Biochemist: An isoleucine on a loop, with charged residues on either side, marks this site on the antibiotic biosynthesis monooxygenase from Thermodesulfobacteriota.

The target sequence is: MIAREWKCLCPARHRDGFLLHLERTGVREARETKGYKGHLVLERLEDNGLGPGSGSVEIGLTTFWDSWEAVRAFAGEDMHRAVLYPGDERYEIIPDKHVRHYAVLGQDRT

The starting minibinder, of 73 residues, is: MLSPEELEEFLEKREYLIETQSRLQDEMYEREGSPLDDLRELLQQPEFREWREEQDEFYERYGDDYDYYFPDQ

Here is the predicted structure of the unmutated complex.
């Protein structure tokens, strides 16, 4: 199983709106792709050290996939590039234009 | 509602901010040769700081107009 990790910096004023947008775009398309195995939407908890005026939060979307073929079906041939959506810009995010992939070696649930 | 001239300026500034952020990321990627380990390092770069300040001023000035012309879906 493969974890595909994407992140962005989101202005705090847009956090709630962007989270809904992400559900309608990246999450929805991932769910509809063959080989999809789940996802996590994450907000980084650590103080990012950007200073009092940054006003940004770090939002991540991690998707899980059966295989590289499943990842390619979602992301296309250049699998290391992020899938970005028209309308992302309304939320004034700084999207990472690239993603990382990890092999899932172990997983426990509580 | 903005006048035609104000609307043109608003749309031009919005497009400039979108294009500038994208270009700055491409330039960073070309300099590093790889994705950043920590995306938040972008905001420590002088040019991204300047872009963020301009974006914050734009939204502070035009926030109501922004939501009017580009409503949340």
């Amino acid at each position: 199983m493969i974890a595909r990790e994407w992140k962005c910096l989101c202005p705090a004023r847009h956090r709630d709106g962007f989270l809904l947008h992400l559900e309608r775009t990246g999450v929805r398309e991932a769910r509809e792709t063959k080989g999809y195995k789940g996802h996590l939407v994450l907000e980084r908890l650590e103080d990012n050290g950007l200073g009092p005026g940054s006003g940004s939060v770090e939002i991540g979307l991690t998707t899980f996939w059966d295989s590289w073929e499943a990842v390619r079906a979602f992301a296309g041939e250049d699998m290391h590039r992020a899938v970005l959506y028209p309308g992302d810009e309304r939320y004034e995010i700084i999207p990472d234009k690239h993603v990382r992939h990890y092999a899932v070696l172990g997983q426990d649930r509580t | 509602m903005l006048s035609p001239e104000e609307l043109e300026e608003f749309l031009e500034k919005r497009e400039y901010l979108i294009e500038t952020q994208s270009r700055l990321q491409d330039e960073m990627y070309e300099r590093e040769g790889s994705p950043l380990d920590d995306l938040r390092e972008l905001l420590q770069q002088p040019e991204f700081r300047e872009w963020r300040e301009e974006q914050d001023e734009f939204y502070e000035r035009y926030g109501d107009d922004y939501d009017y012309y580009f409503p949340d879906q």

What kind of evidence is there for its variants?

Structural biologist: All structures and outcomes here come from computation, and none from experiment.

Biochemist: The first variant is Q44->E + G63->A. Binder Q44, in helix 2, grazes target L50, while G63, in helix 3, has no steady contact. What happens?

Structural biologist: The calculation is indifferent, so the starting design remains the parent sequence. Neither new side chain engages the target, and binder L36 loses its backbone hydrogen bond to target R100.

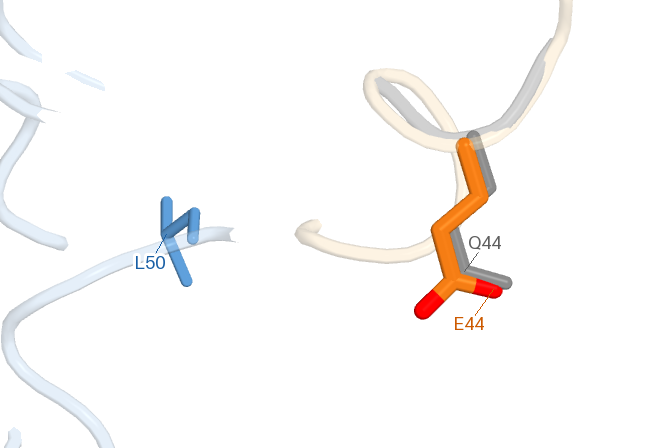
Q44->E beside target L50, with the old side chain gray, the new one orange and the target blue. Only one of the repeated predictions is pictured each time, with dashes for its possible hydrogen bonds; the text follows the consensus of the predictions, so the two can differ.

Biochemist: And G63->A alone?

Structural biologist: Again there is no real change, and it is not kept. Alanine finds no partner, and the same L36 bond disappears, suggesting that bond matters little.

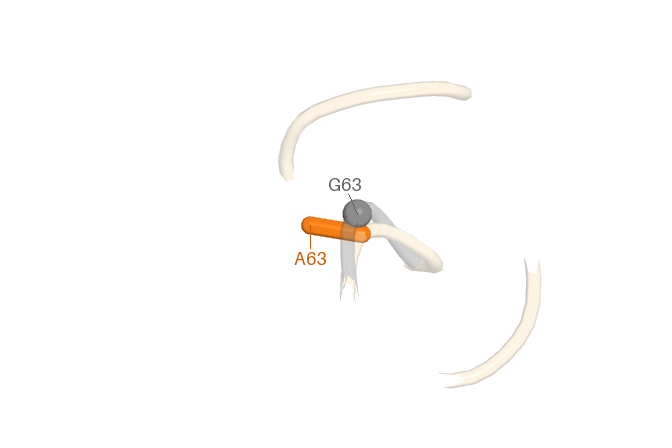
G63->A, with no target residue near enough to draw.

Biochemist: What about S34->V + Q45->D, at two loop positions without steady target contacts?

Structural biologist: This pair is favored by the calculation and becomes the parent sequence. V34 rests against target H98, D45 stays free, and binder Y29 gains hydrogen bonds to target D96 and the K97 backbone. Valine may help seat the loop, though the two mutations share the credit.

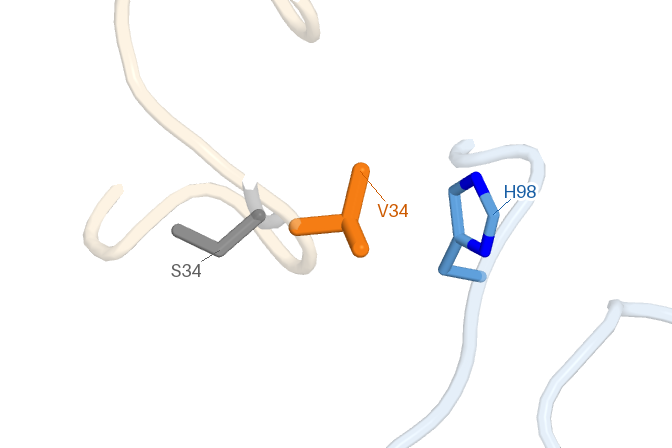
S34->V beside target H98.

Biochemist: In helix 2, E41 has no steady partner and L43 lies against target L9. How does E41->R + L43->S fare?

Structural biologist: The calculation disfavors it. S43 touches target L50 instead, and binder D37 loses its salt bridge to target R100. Removing a hydrophobic side chain is a plausible cause, but R41 could contribute.

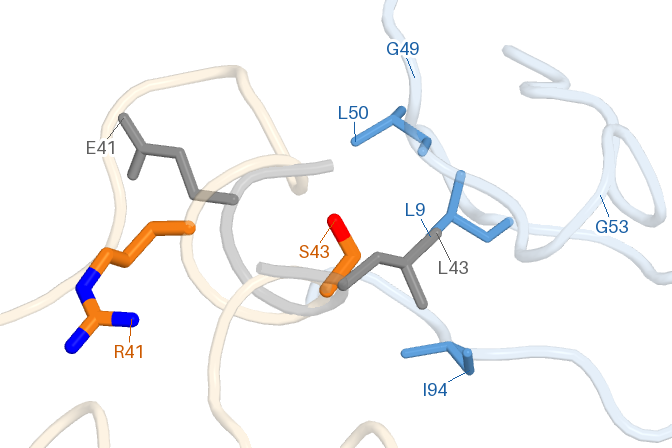
E41->R + L43->S with target L9, L50 and I94.

Biochemist: Binder Q25 and F48 both touch target I94, and Q25 hydrogen-bonds to the target's P95 backbone. What does Q25->V + F48->L do?

Structural biologist: It is disfavored. V25 contacts target K97, but its side chain cannot hydrogen-bond, and the smaller L48 has no steady contact. Either loss could be responsible.

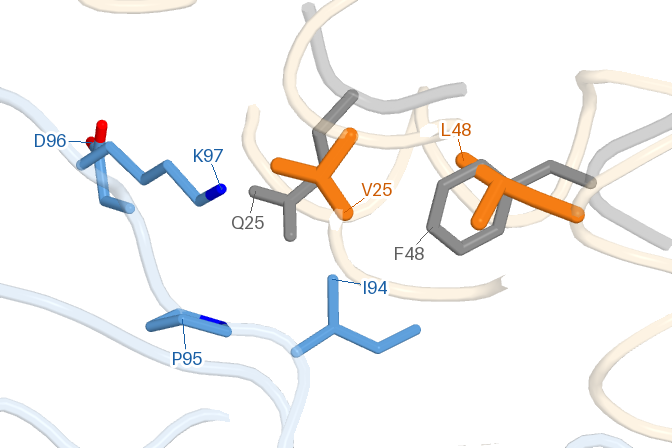
Q25->V + F48->L with target I94, P95, D96 and K97.

Biochemist: D26, in helix 1, forms a salt bridge with target K97. What about D26->Y?

Structural biologist: That is disfavored by the calculation. Tyrosine finds no lasting partner, and contacts elsewhere go too, including binder Q55's bond to target E92. The lysine probably needs a negative charge opposite it.

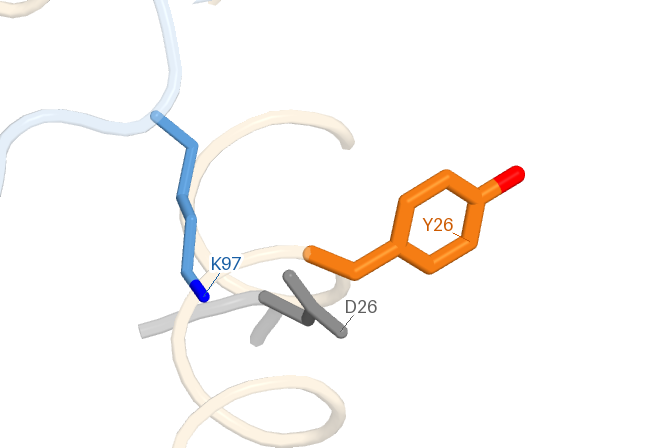
D26->Y beside target K97.

Biochemist: Next is P35->K + R40->Y. The binder's loop proline touches target R100. R40, in helix 2, pairs with target E58, bonds to N48 and lies against L50 and the like-charged R44.

Structural biologist: The calculation disfavors this variant. Y40 hydrogen-bonds to target R44 and E58, while K35 makes no steady contact. The cost may lie in losing arginine's charge, or proline's packing and rigidity.

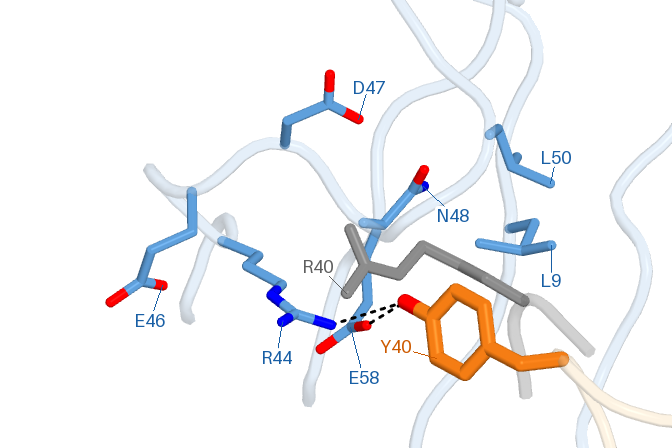
R40->Y among target R44, N48 and E58.

Biochemist: Binder V34 sits against target H98. How does V34->L compare?

Structural biologist: Leucine is disfavored. It loses the histidine contact, which suggests that being hydrophobic is not enough here.

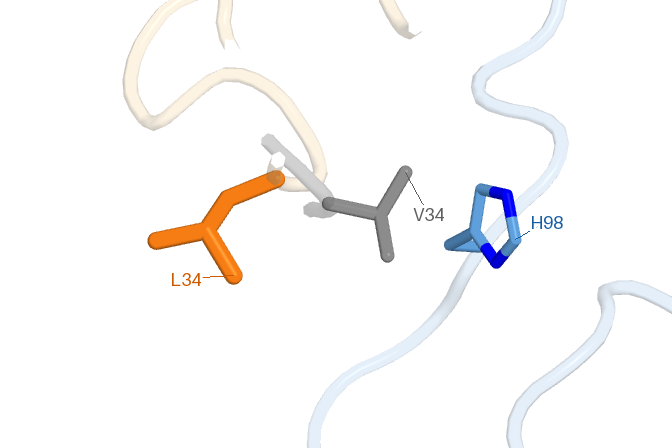
V34->L beside target H98.

Biochemist: And V34->E, facing the same histidine?

Structural biologist: Also disfavored. Glutamate fails to hold target H98, and binder P35 comes away from target R100. Both results point to a loop that suits valine's short, beta-branched shape.

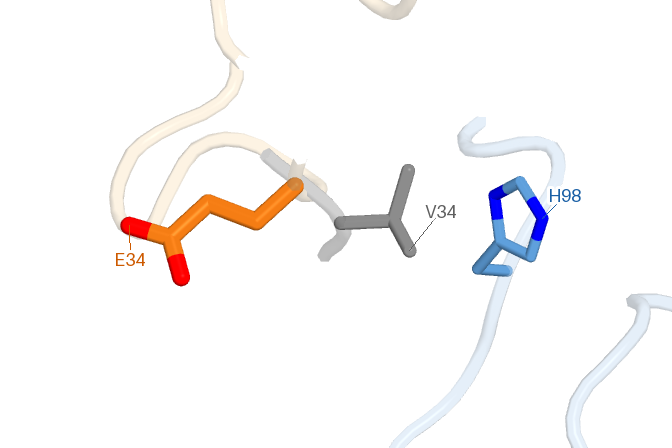
V34->E beside target H98.

Biochemist: What of R40->T + R52->L? R40 has its contacts around target E58, and R52, in helix 3, hydrogen-bonds to target S56.

Structural biologist: The calculation strongly disfavors it. T40 only skims its target neighbors, and L52 just brushes target I94. Both positions lose reach and positive charge, a likely cause, although their shares cannot be separated.

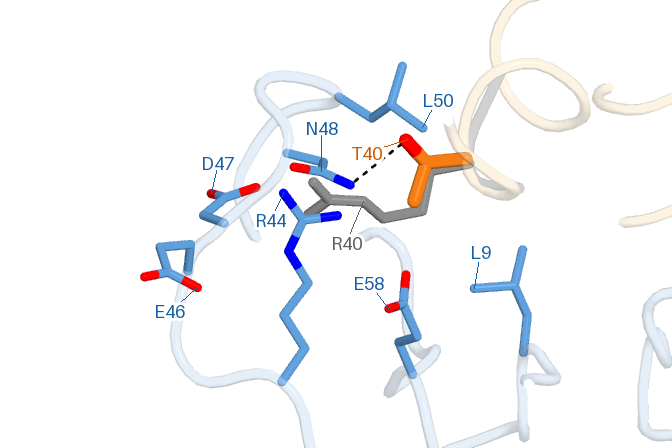
R40->T among target L9, R44, N48 and E58.

Biochemist: Binder D56, in helix 3, has a salt bridge with target R13. What follows from D56->S?

Structural biologist: It is favored and joins the parent sequence. The serine holds R13 through a hydrogen bond. Binder R14 gains a salt bridge to target E89, and binder R40 trades target E58 for the backbone of target S56. A smaller polar residue may let the helices settle differently.

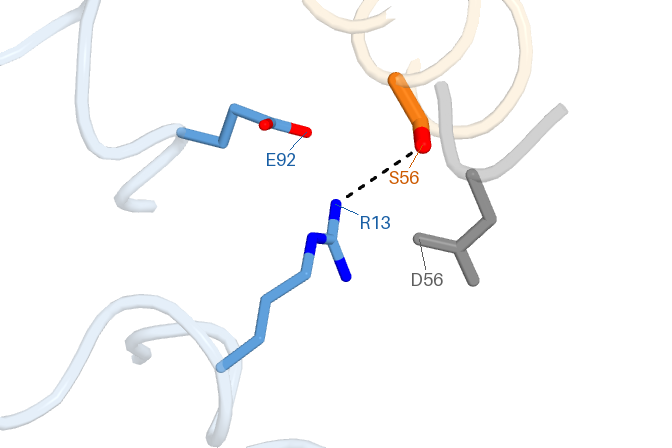
D56->S with target R13 and E92.

Biochemist: Binder Q44 still grazes target L50. What does Q44->E do by itself?

Structural biologist: It makes no appreciable difference and is left out. Glutamate has no steady contact, as expected of a peripheral position.

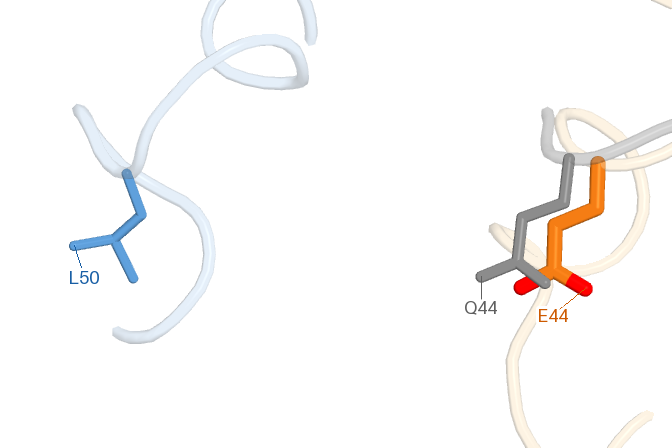
Q44->E beside target L50.

Biochemist: Binder R52 now touches target I94 as well as bonding to target S56. And R52->K?

Structural biologist: The calculation has no preference, so arginine stays. Lysine keeps the I94 contact and bonds to the target's E92 backbone, though binder S56 lets go of target R13. Either long, positive side chain seems to serve.

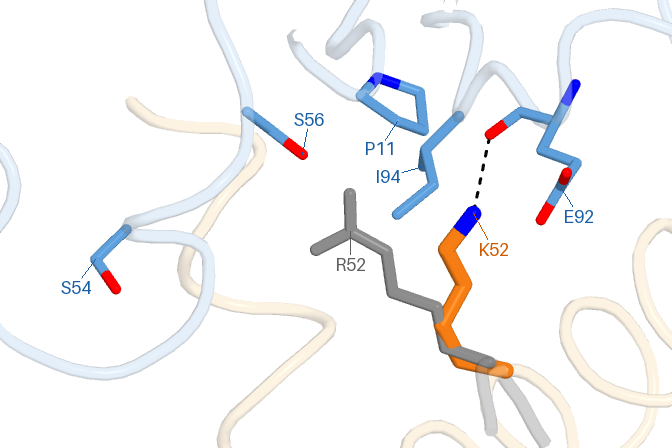
R52->K with target S56, E92 and I94.

Biochemist: L39, in helix 2, nestles against target K7, C8, L9 and D96, while Q44 brushes target L50. How about L39->S + Q44->V?

Structural biologist: That variant is disfavored by the calculation. S39 hydrogen-bonds to target D96 and the I94 backbone, and V44 has no steady partner. The new bonds probably fail to replace leucine's packing against the strand, though valine's effect is not isolated.

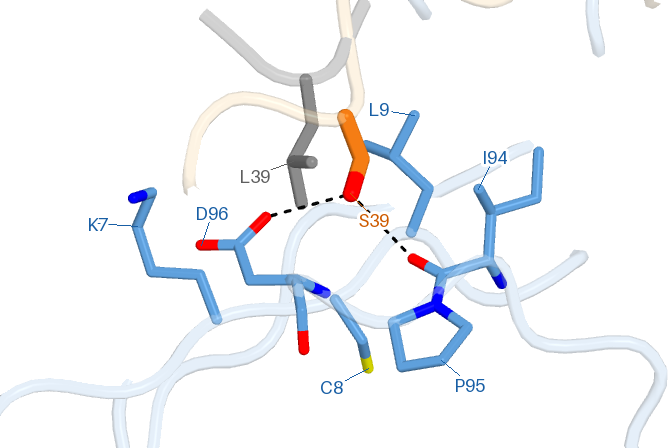
L39->S with target K7, C8, L9, I94 and D96.

Biochemist: W51, in helix 3, now scarcely reaches target I94. What happens with W51->F?

Structural biologist: The calculation favors it, and it enters the parent sequence. F51 has no steady target contact, so direct contacts do not explain the gain. The smaller ring may let its neighbors adjust: binder L43 now meets target I94, and binder R52 switches from target S56 to the E92 backbone.

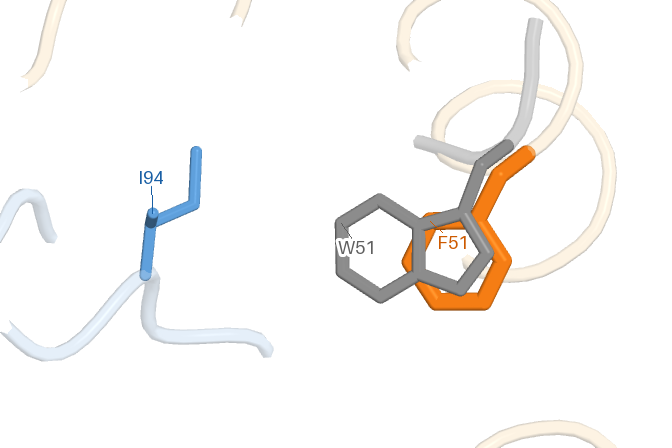
W51->F near target I94.

Biochemist: Farther along helix 3, D67 forms a salt bridge with target R90. What about D67->Y?

Structural biologist: It is disfavored. Tyrosine lies against R90 and hydrogen-bonds to target Y91, but these contacts apparently do not make up for the charge pair.

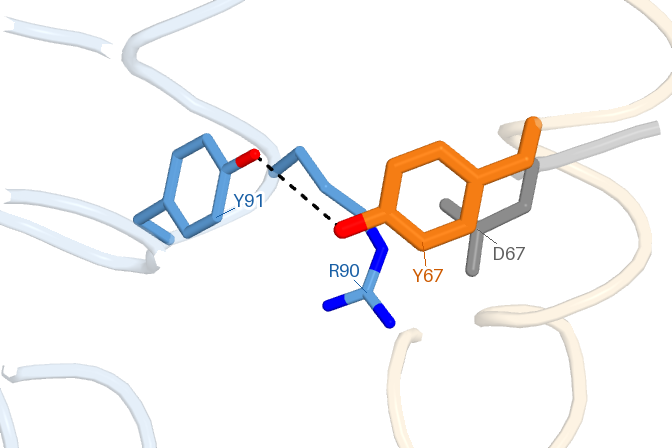
D67->Y with target R90 and Y91.

Biochemist: Consider R14->V + R40->K. R14, in helix 1, pairs with target E89. R40 now pairs with target D47, touches L9 and bonds to the target backbone at G53 and S56.

Structural biologist: The result is about level, and the parent sequence stands. V14 hardly reaches E89, and K40 sits near the like-charged target R44. The contacts do not explain why those losses cost so little, though lysine does preserve the positive charge.

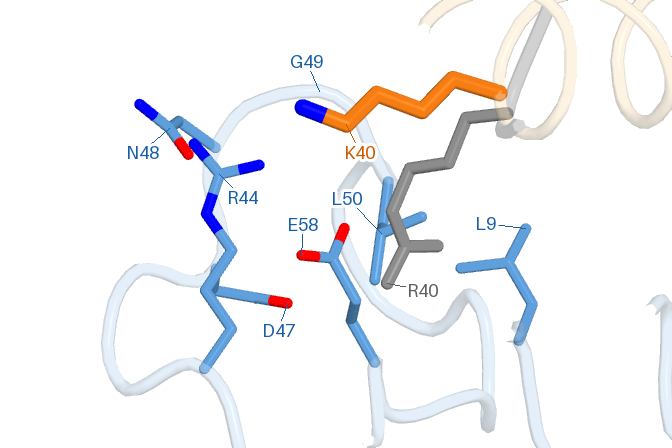
R40->K among target L9, R44, D47 and E58.

Biochemist: Y66, in helix 3, lies against target E89 and R90 and hydrogen-bonds to E89. How does Y66->Q fare?

Structural biologist: It is strongly disfavored by the calculation. Glutamine retains only the R90 contact, and binder R40 loses its bonds to the target backbone. The ring and its hydroxyl probably anchor this end of the interface and help orient the rest.

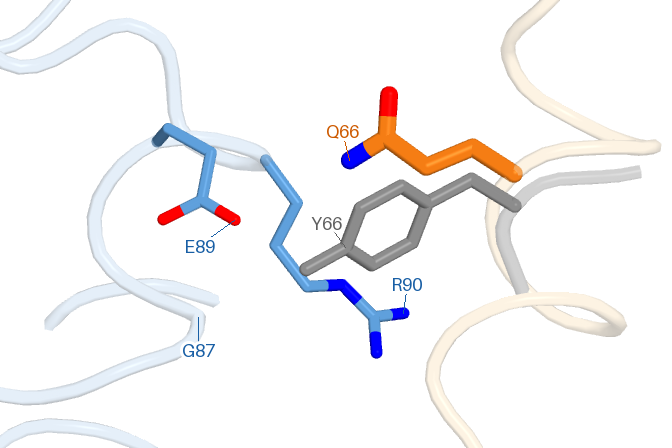
Y66->Q with target G87, E89 and R90.

Biochemist: Which design comes out best overall?

Structural biologist: The one carrying S34->V + Q45->D + W51->F + D56->S. It is strongly favored over the start, and its interface is predicted with confidence.

Its sequence is: MLSPEELEEFLEKREYLIETQSRLQDEMYEREGVPLDDLRELLQDPEFREFREEQSEFYERYGDDYDYYFPDQ

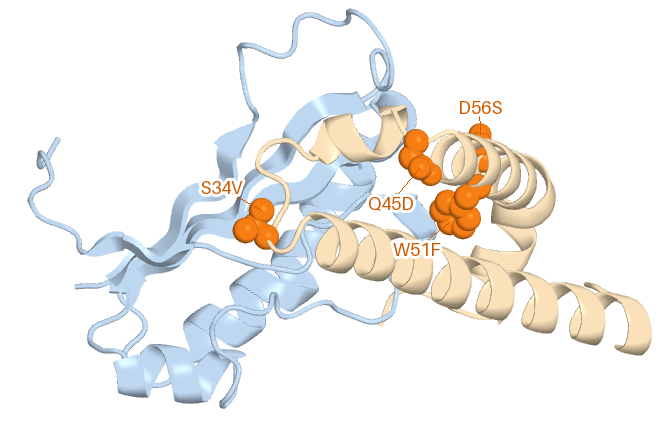
The final complex, with the target pale blue, the binder pale orange and the side chains that differ from the start as orange spheres.

Biochemist: So what does this target want from a binder?

Structural biologist: The predictions most clearly favor tyrosine at binder position 66, against target E89 and R90, and acidic residues at 26 and 67, opposite target K97 and R90. Evidence from paired mutations is less certain, but supports leucines at binder 39 and 43, a hydrogen-bonding glutamine at 25 and phenylalanine at 48, around target L9 and I94. Long, positive side chains appear to suit binder 40 and 52, with lysine tolerated.

Smaller residues are favored in places: serine over aspartate at binder 56, and phenylalanine over tryptophan at 51. Valine is preferred to leucine or glutamate at 34, although its contact with target H98 does not persist in the final model. The predictions argue against replacing the acids at 26 and 67 with tyrosine, trading hydrophobic packing for serine, shortening both arginines at 40 and 52, or giving up the tyrosine at 66.